# Mutating a nanobody against Halomonas signal peptidase I

The site on Halomonas signal peptidase I poses a mixed chemical problem. Aliphatic and aromatic side chains lie among carboxylates, amides and exposed backbone, so a binder must cover nonpolar surface without stranding polar groups that would otherwise bond to water. All structures here are computed, and each effect on binding is judged from a prediction model's assessment of the interface, not from measurement.

Target sequence: MNRVTAFLKARKAFFVKAVLALAVMTSGGSYLIDRFTFGADTARNRCLADYRTFLVDHHEHDVARDDLVAFHAQGIEPIFENGTLIAKYVRGVPGDVVEITQDHDVVINGKVIESGLSYAYGVNLDPQDLIGRMVIPEGEFWVMGDTDHSFDSRYWGTITHEQISGKAHGLF

Starting nanobody: QVQLQESGGGLVQAGGSLRLSCVASGRTFIVSRMVWFRQAPGKERKFVAAITVTGTTYAESVKGRFTISRDNAKNTVHLQMNSLKPEDTAVYYCHSKLPLKEEDYWGKGTQVTVSS

Structure prediction before any mutation:
């Protein structure tokens, strides 16, 4: 290395590294923003017992029993504004038999998953209108929170796979 | 227990618009799956549009021309029909079903006639 060019070459290497680091950080930042959404349950009465916050991965769509999934509310104003991001657990998958009994138990494949229809009284629904059974169709899922205050499939039935924005991961 | 009453049908020129309404009475409406069907003379009843908590769906023959919506405060579902064609002529029926119930509920229907 020559005297003056040694200084310039050292500076060149630094600038090349700086440009590459910025490109990586910018590309990585854009990818993360597009893939992930942060959500929070700010309601006074929680839908999920263990979490108020969750991270949605919009690239994860392979849904299994007991996964936490996110979807956007539609047509349930004033309970949720349209477009509100909701997270619920998958408790029923295609082929499962779901029943709500006269005792207000939610039964899936013969196993009691939850008891109670407490939200019915809050929205002036007759619990007798919620009692019955179904076989979950292909491409549909029965979703529930794990608190008494969850407005979920007990009241409005299944969601479609197409509605699922991604899997969610509880944070805190 | 549930009664459905359609309104808003009538005679309209091709290219015109109509707005159908279906009022549900007898219980809280917000959790019901609400569907519009239509039946042309001598034909089977066909799906037109549906609205649920999970969103809206449309038959291919009406996409982009018809819009389903609901007003939960008034227990009413609407079908806005634009760019009407003579082939849209039918009796339009409102249908309601609760998620776990086998029973379904039908309105009496409203006639829509589109003249050329």
């Amino acid at each position: 290395m020559n005297r003056v060019t040694a200084f310039l070459k050292a500076r060149k290497a630094f600038f090349v590294k700086a440009v590459l680091a910025l490109a990586v950080m910018t590309s990585g930042g854009s990818y993360l923003i597009d893939r992930f959404t942060f959500g929070a349950d700010t309601a006074r009465n929680r839908c999920l017992a263990d979490y108020r916050t969750f991270l949605v991965d919009h690239h994860e769509h392979d849904v299994a029993r007991d996964d936490l999934v996110a979807f956007h509310a539609q047509g349930i104003e004033p309970i949720f504004e349209n477009g509100t991001l909701i997270a619920k657990y998958v408790r029923g998958v295609p082929g499962d038999v779901v029943e709500i009994t006269q005792d207000h138990d939610v039964v899936i494949n013969g196993k009691v998953i939850e008891s109670g229809l407490s939200y019915a009284y809050g929205v002036n629904l007759d619990p007798q209108d919620l009692i019955g059974r179904m076989v979950i169709p292909e491409g549909e899922f029965w979703v529930m929170g794990d608190t008494d205050h969850s407005f979920d499939s007990r009241y409005w039935g299944t969601i479609t796979h197409e509605q699922i924005s991604g899997k969610a991961h509880g944070l805190f | 227990q549930v009664q459905l009453q359609e309104s808003g049908g009538g005679l309209v020129q091709a290219g015109g618009s109509l707005r159908l309404s279906c009022v549900a009475s007898g219980r809280t409406f917000i959790v019901s799956r609400m569907v519009w069907f239509r039946q042309a003379p001598g034909k089977e009843r066909k799906f037109v549009a549906a609205i649920t908590v999970t969103g809206t769906t449309y038959a291919e023959s009406v996409k982009g021309r018809f819009t389903i919506s609901r007003d939960n405060a008034k227990n009413t579902v609407h079908l806005q029909m634009n760019s009407l064609k003579p082939e849209d002529t039918a009796v339009y029926y409102c249908h309601s079903k609760l998620p776990l119930k086998e029973e379904d509920y039908w309105g009496k229907g409203t006639q829509v006639t589109v003249s050329s």

Numbering runs sequentially along each chain rather than by an antibody scheme. Each step mutates the parent, the best nanobody design up to that point.

## Ile30 to Pro and Thr54 to Arg

Ile30 in CDR1 rests on target Ile76 and Ile79, while Thr54 in CDR2 touches target Ile159 and hydrogen-bonds to target Gln163. Introducing Pro and Arg is predicted to diminish binding sharply, and no reliable complex emerges. Proline may distort CDR1 or arginine may crowd its site, but the two effects cannot be separated.

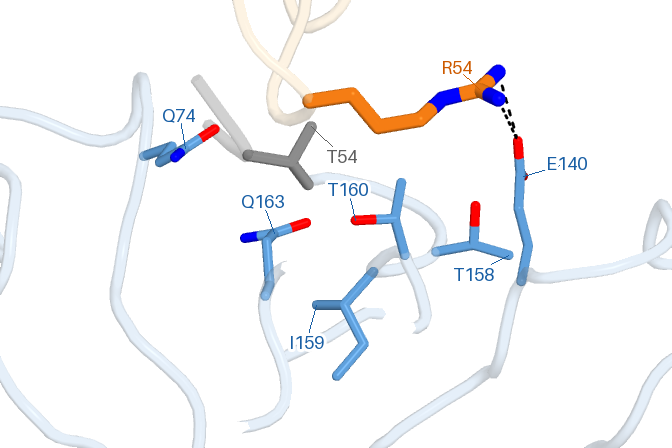
Thr54 to Arg near target Glu140, Ile159 and Gln163, with the old side chain gray, the new one orange and target residues blue. Each close-up shows one of several predicted models, with close polar atoms joined by dashes; the text goes by what most predictions agree on, which may be fewer bonds.

## Phe29 to Leu and Lys101 to Gln

Phe29 in CDR1 has no lasting target contact. Lys101 in CDR3 lies against target Asp129 and hydrogen-bonds to the target backbone at Gln128 and Ile131. Predicted binding is essentially unchanged, and the parent stays. Gln101 bonds to the backbone of target Asp129 and Ile131, suggesting that a neutral donor can stand in for lysine.

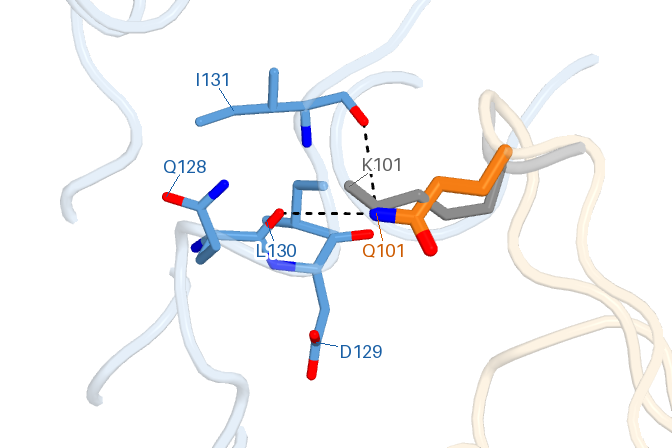
Lys101 to Gln beside target Gln128, Asp129, Leu130 and Ile131.

## Arg27 to Phe and Leu100 to Val

Arg27 in CDR1 only grazes target Asp129. Leu100 in CDR3 sits on a patch of target strand residues (Ile100, Gly132, Arg133, Met134 and Trp142) and makes a backbone-to-backbone hydrogen bond with that arginine. The pair makes little predicted difference and is not kept. Phe27 remains peripheral, while Val100 preserves the bond and much of the packing, so a smaller aliphatic group appears tolerable.

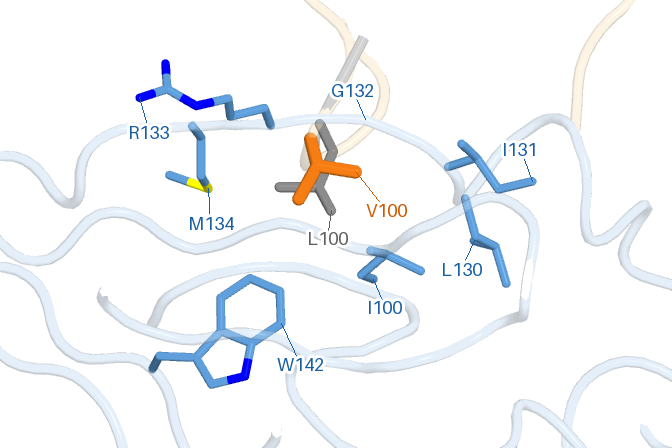
Leu100 to Val among target Ile100, Gly132, Arg133, Met134 and Trp142.

## Leu98 to Ile and Leu100 to Lys

Both leucines belong to CDR3, with Leu98 against target Asp129 and Leu100 on the strand patch. A large predicted loss follows, with no dependable binding geometry. Burying lysine's charge on a mostly nonpolar surface is a plausible cause, although the branching of Ile98 may also matter.

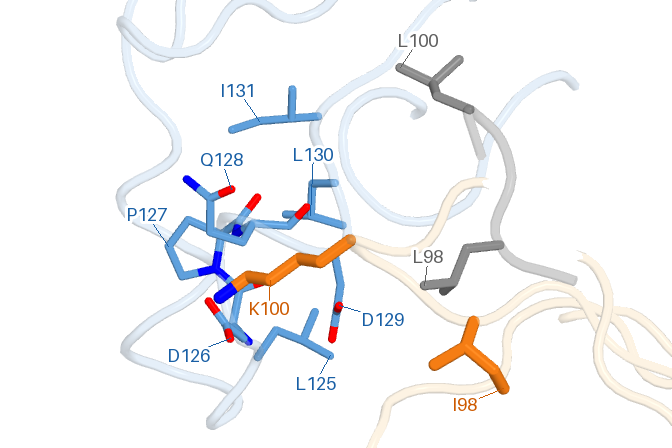
Leu100 to Lys and Leu98 to Ile, laid onto the parent's pose near target Leu125 through Ile131.

## Thr54 to Gln

This step changes only Thr54, which contacts target Ile159 and Gln163. The mutation is predicted to boost binding and is carried forward. Gln54 hydrogen-bonds to both the backbone and side chain of target Thr158 and lies against target Thr160 and Gln163, while the backbone of binder Val53 gains a bond to target Gln163. The longer amide probably reaches partners that threonine cannot.

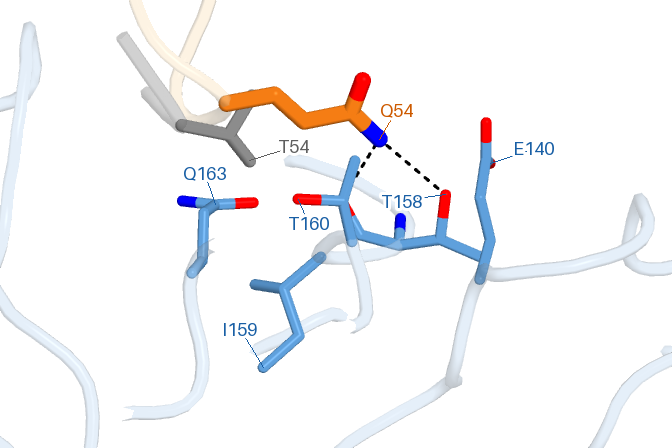
Thr54 to Gln with target Glu140, Thr158, Ile159, Thr160 and Gln163.

## Thr52 to Leu and Val53 to Tyr

In CDR2, Thr52 brushes target Gln74 and Gly75, and Val53 meets target Ile76 and Trp156. The result is a predicted loss. Leu52 makes little contact, and Tyr53 extends to target Phe71, but binder Gln54 loses a hydrogen bond to target Thr158. The added bulk may shift the loop.

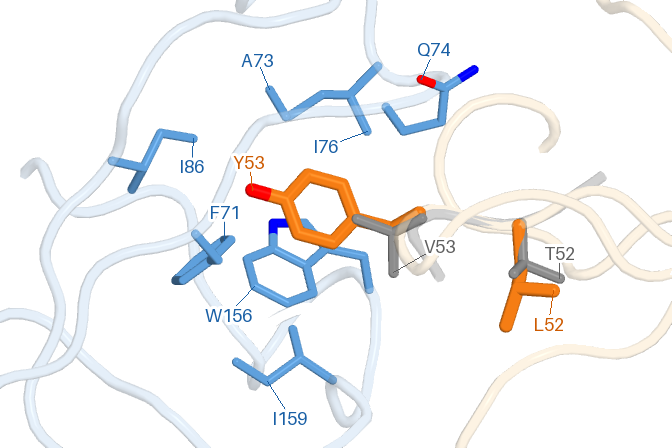
Val53 to Tyr and Thr52 to Leu near target Phe71, Gln74, Ile76 and Trp156.

## Pro99 to Val and Leu100 to Phe

Pro99 in CDR3 covers target Trp156 and Gly157, next to Leu100 on the strand patch. Together the mutations are predicted to diminish binding. Both new residues keep the old packing partners, but the hydrogen bonds from binder positions 100 and 101 to the target backbone disappear. Losing proline's rigidity or fitting in a ring could displace CDR3.

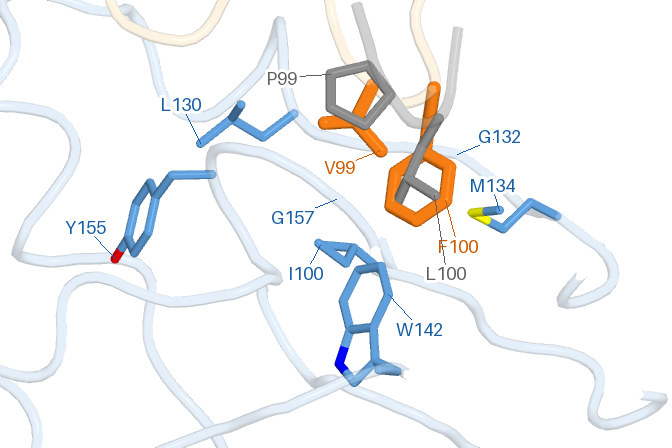
Leu100 to Phe and Pro99 to Val near target Met134, Trp142, Tyr155 and Gly157.

## Lys101 to Trp

Tryptophan replaces the lysine that bonds to the target backbone at Gln128 and Ile131. Predicted binding falls steeply, and the nanobody can no longer be placed with confidence. Since glutamine is tolerated here, the bulky indole is a likelier cause than the missing charge.

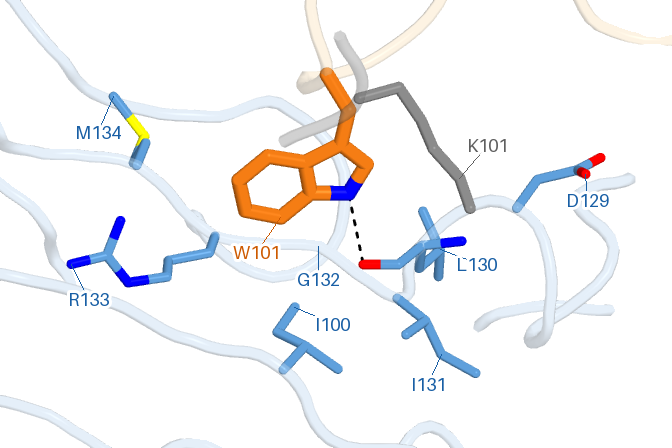
Lys101 to Trp beside target Ile100 and Asp129 through Met134.

## Thr52 to Tyr

Thr52, in marginal contact with target Gln74 and Gly75, now changes alone, and the outcome is a predicted loss. Tyr52 scarcely reaches target Gln74. Binder Arg27 gains a salt bridge to target Asp126, but binder Gln54 parts from target Thr160. A large residue at 52 may disturb CDR2 without adding useful contact.

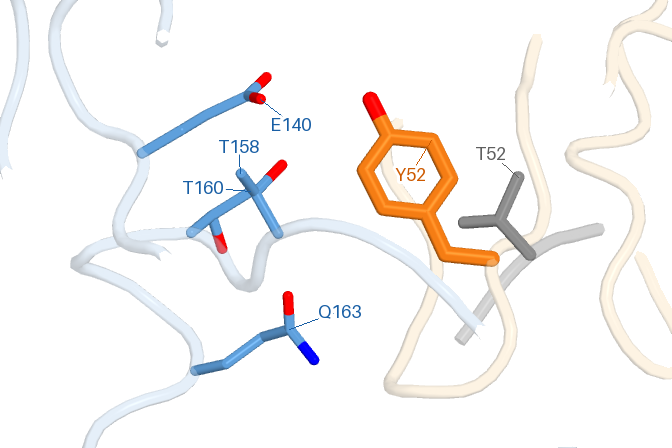
Thr52 to Tyr with target Glu140, Thr158, Thr160 and Gln163.

## Arg27 to Gln and Lys101 to Ser

In the current parent, Arg27 forms a salt bridge with target Asp129, and Lys101 bonds to the target backbone nearby. Removing both charges leaves predicted binding about level, so the parent is retained. Ser101 makes only faint contact, while Gln27 settles on target Leu125 and binder Thr28 meets target Val123. Either the lost polar contacts contribute little or the new packing offsets them.

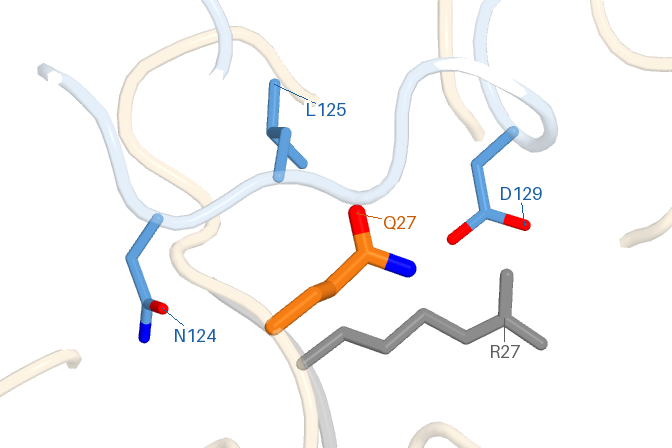
Arg27 to Gln near target Asn124, Leu125 and Asp129.

## Gln54 to Asn and Leu100 to Trp

This step shortens the amide that bonds to target Thr158 and enlarges the residue on the strand patch. The predicted loss is large, and the pose becomes uncertain. Asparagine may fall short of its partners, tryptophan may be too big for the patch, or both.

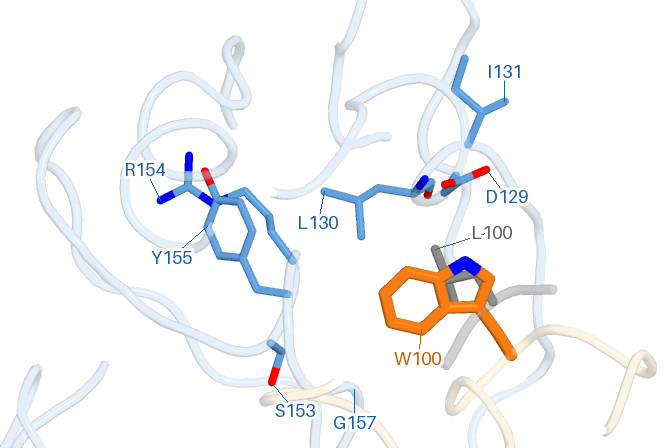
Leu100 to Trp near target Asp129, Leu130, Ile131, Arg154 and Tyr155.

## Ile30 to Met and Leu100 to Ile

Ile30 touches target Ile79 in this parent, and Leu100 occupies the strand patch. These mutations are predicted to diminish binding. Met30 adds target Phe151, and binder Ile100 keeps leucine's packing partners, but CDR3 loses hydrogen bonds to the backbone of target Arg133 and Ile131. Branching near the backbone is an incomplete explanation, because valine shares it and is tolerated; Met30 could equally be responsible.

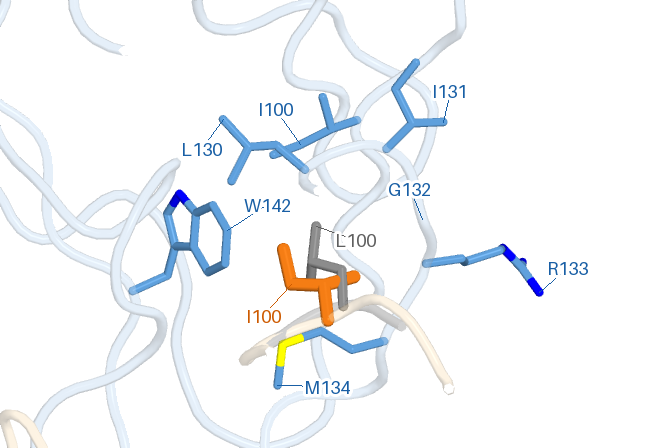
Binder Leu100 to Ile among target Ile100, Gly132, Arg133, Met134 and Trp142.

## Thr52 to Asp and Val53 to Ile

Thr52 lies at the rim by target Gln74 and Gly75, while Val53 contacts target Ile76 and Trp156 and bonds through its backbone to target Gln163. The pair yields a predicted gain and becomes the parent. Ile53 keeps the same partners, and Asp52 stays marginal. An extra carbon may fill the nonpolar site more fully, but the contacts do not show which mutation helps.

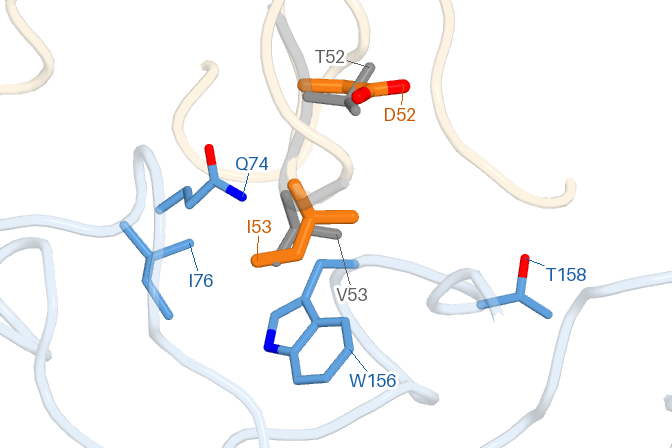
Val53 to Ile and Thr52 to Asp near target Gln74, Ile76, Trp156 and Thr158.

## Leu100 to Thr

Leu100 now rests on target Ile100, Gly132, Met134 and Trp142, without the earlier backbone bond. Threonine alone is predicted to diminish binding greatly. It hydrogen-bonds to the backbone of target Leu130 but loses touch with target Ile100. Similarly sized valine is tolerated in an earlier parent, which points to the cost of placing a hydroxyl on this hydrophobic patch.

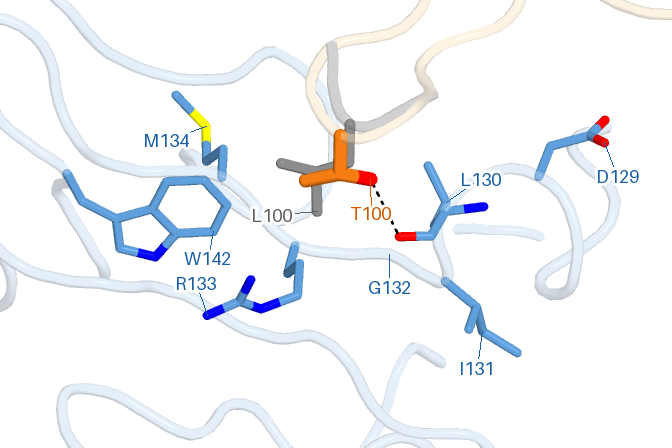
Leu100 to Thr with target Leu130, Gly132, Met134 and Trp142.

## Gly55 to Asn and Leu98 to Met

Gly55 in CDR2 skims target Gln74, and Leu98 leans on target Asp129. Changing both brings a large predicted loss. Neither new side chain makes firm contact, binder Ile53 loses its bond to target Gln163, and binder Gln54 leaves target Thr160. CDR2 may need glycine's flexibility, or methionine may seat CDR3 less well.

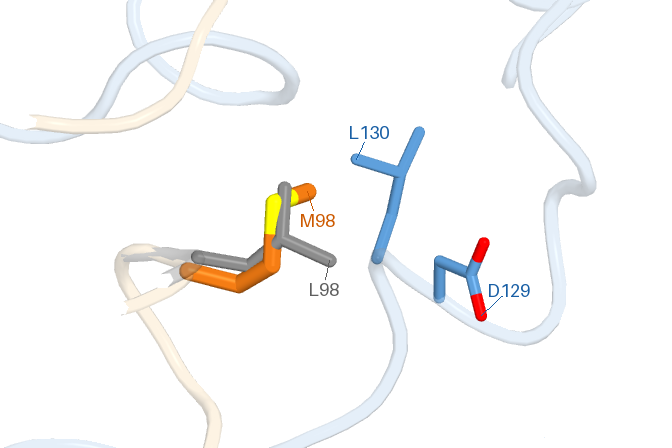
Leu98 to Met beside target Asp129 and Leu130.

## Leu98 to Asn

Here a polar amide replaces the leucine against target Asp129, with no other mutation. Binding is predicted to drop markedly, and no trustworthy pose remains. Leu98 thus seems more important than its modest contact implies, perhaps because its nonpolar shape supports CDR3. The paired isoleucine and methionine results fit that reading.

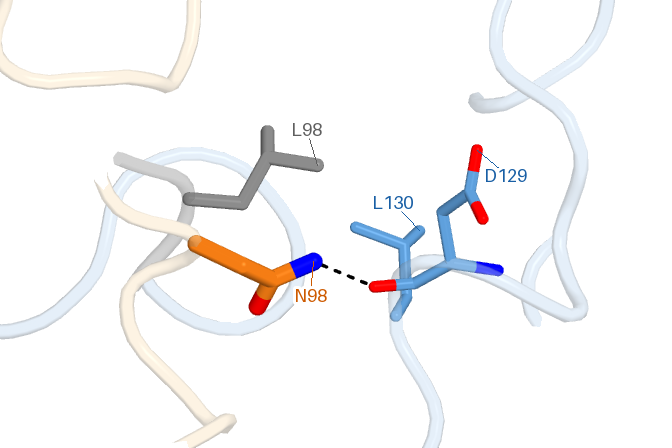
Leu98 to Asn beside target Asp129 and Leu130.

## Ser32 to Asp and Glu103 to Asp

Neither Ser32 in CDR1 nor Glu103 in CDR3 touches the target consistently. The two aspartates are predicted to boost binding, and both are kept, although they too lack steady contact. Binder Lys101 exchanges its hydrogen bonds to the target backbone for a salt bridge with target Asp129. An indirect effect on loop shape or electrostatics is possible, but the contacts do not establish a cause.

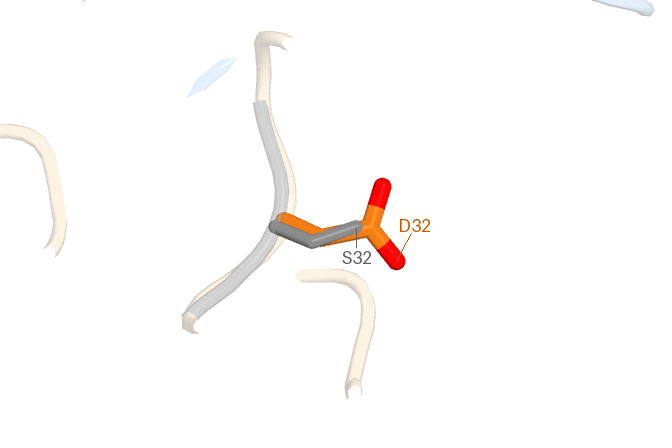
Ser32 to Asp, with no target residue close enough to be drawn.

## The resulting design

The best design overall carries Ser32 to Asp, Thr52 to Asp, Val53 to Ile, Thr54 to Gln and Glu103 to Asp. Its interface is confidently modelled, with a large predicted gain over the start.

Final nanobody: QVQLQESGGGLVQAGGSLRLSCVASGRTFIVDRMVWFRQAPGKERKFVAAIDIQGTTYAESVKGRFTISRDNAKNTVHLQMNSLKPEDTAVYYCHSKLPLKEDDYWGKGTQVTVSS

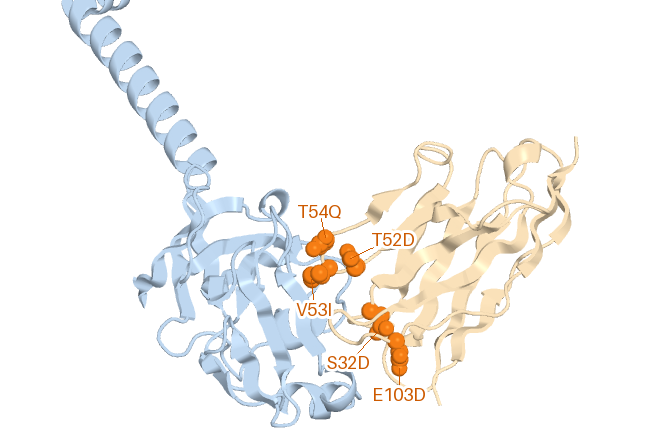
The whole final complex, with the target pale blue, the binder pale orange and side chains that differ from the start as orange spheres.

## What the target wants from a binder

The predictions favor moderately sized nonpolar side chains across all three loops. Binder Ile30 and Ile53 cover target Ile76, binder Val31 lies against target Leu125, Phe151, Tyr155 and Trp156, and binder Pro99 meets the same tryptophan. Leu100 on the strand patch and nearby Leu98 have the most direct support, since a lone polar replacement at either gives a large predicted loss.

Among polar contacts, the predictions favor glutamine at binder position 54, long enough to bond to target Thr158 and, in the final model, target Glu140. Framework Asn72 bonds to the target backbone at Gly75 and Glu77, though its importance is untested. Binder Arg27 and Lys101 pair with target Asp129, but their charges appear dispensable in earlier parents. Aspartates at binder positions 32, 52 and 103 accompany predicted gains without being tested singly.

The predictions argue against polar residues at binder positions 98 and 100, tyrosine at 52 and tryptophan at 101. Aromatic rings at 53 and 100 also look unfavorable, though that evidence comes only from paired mutations.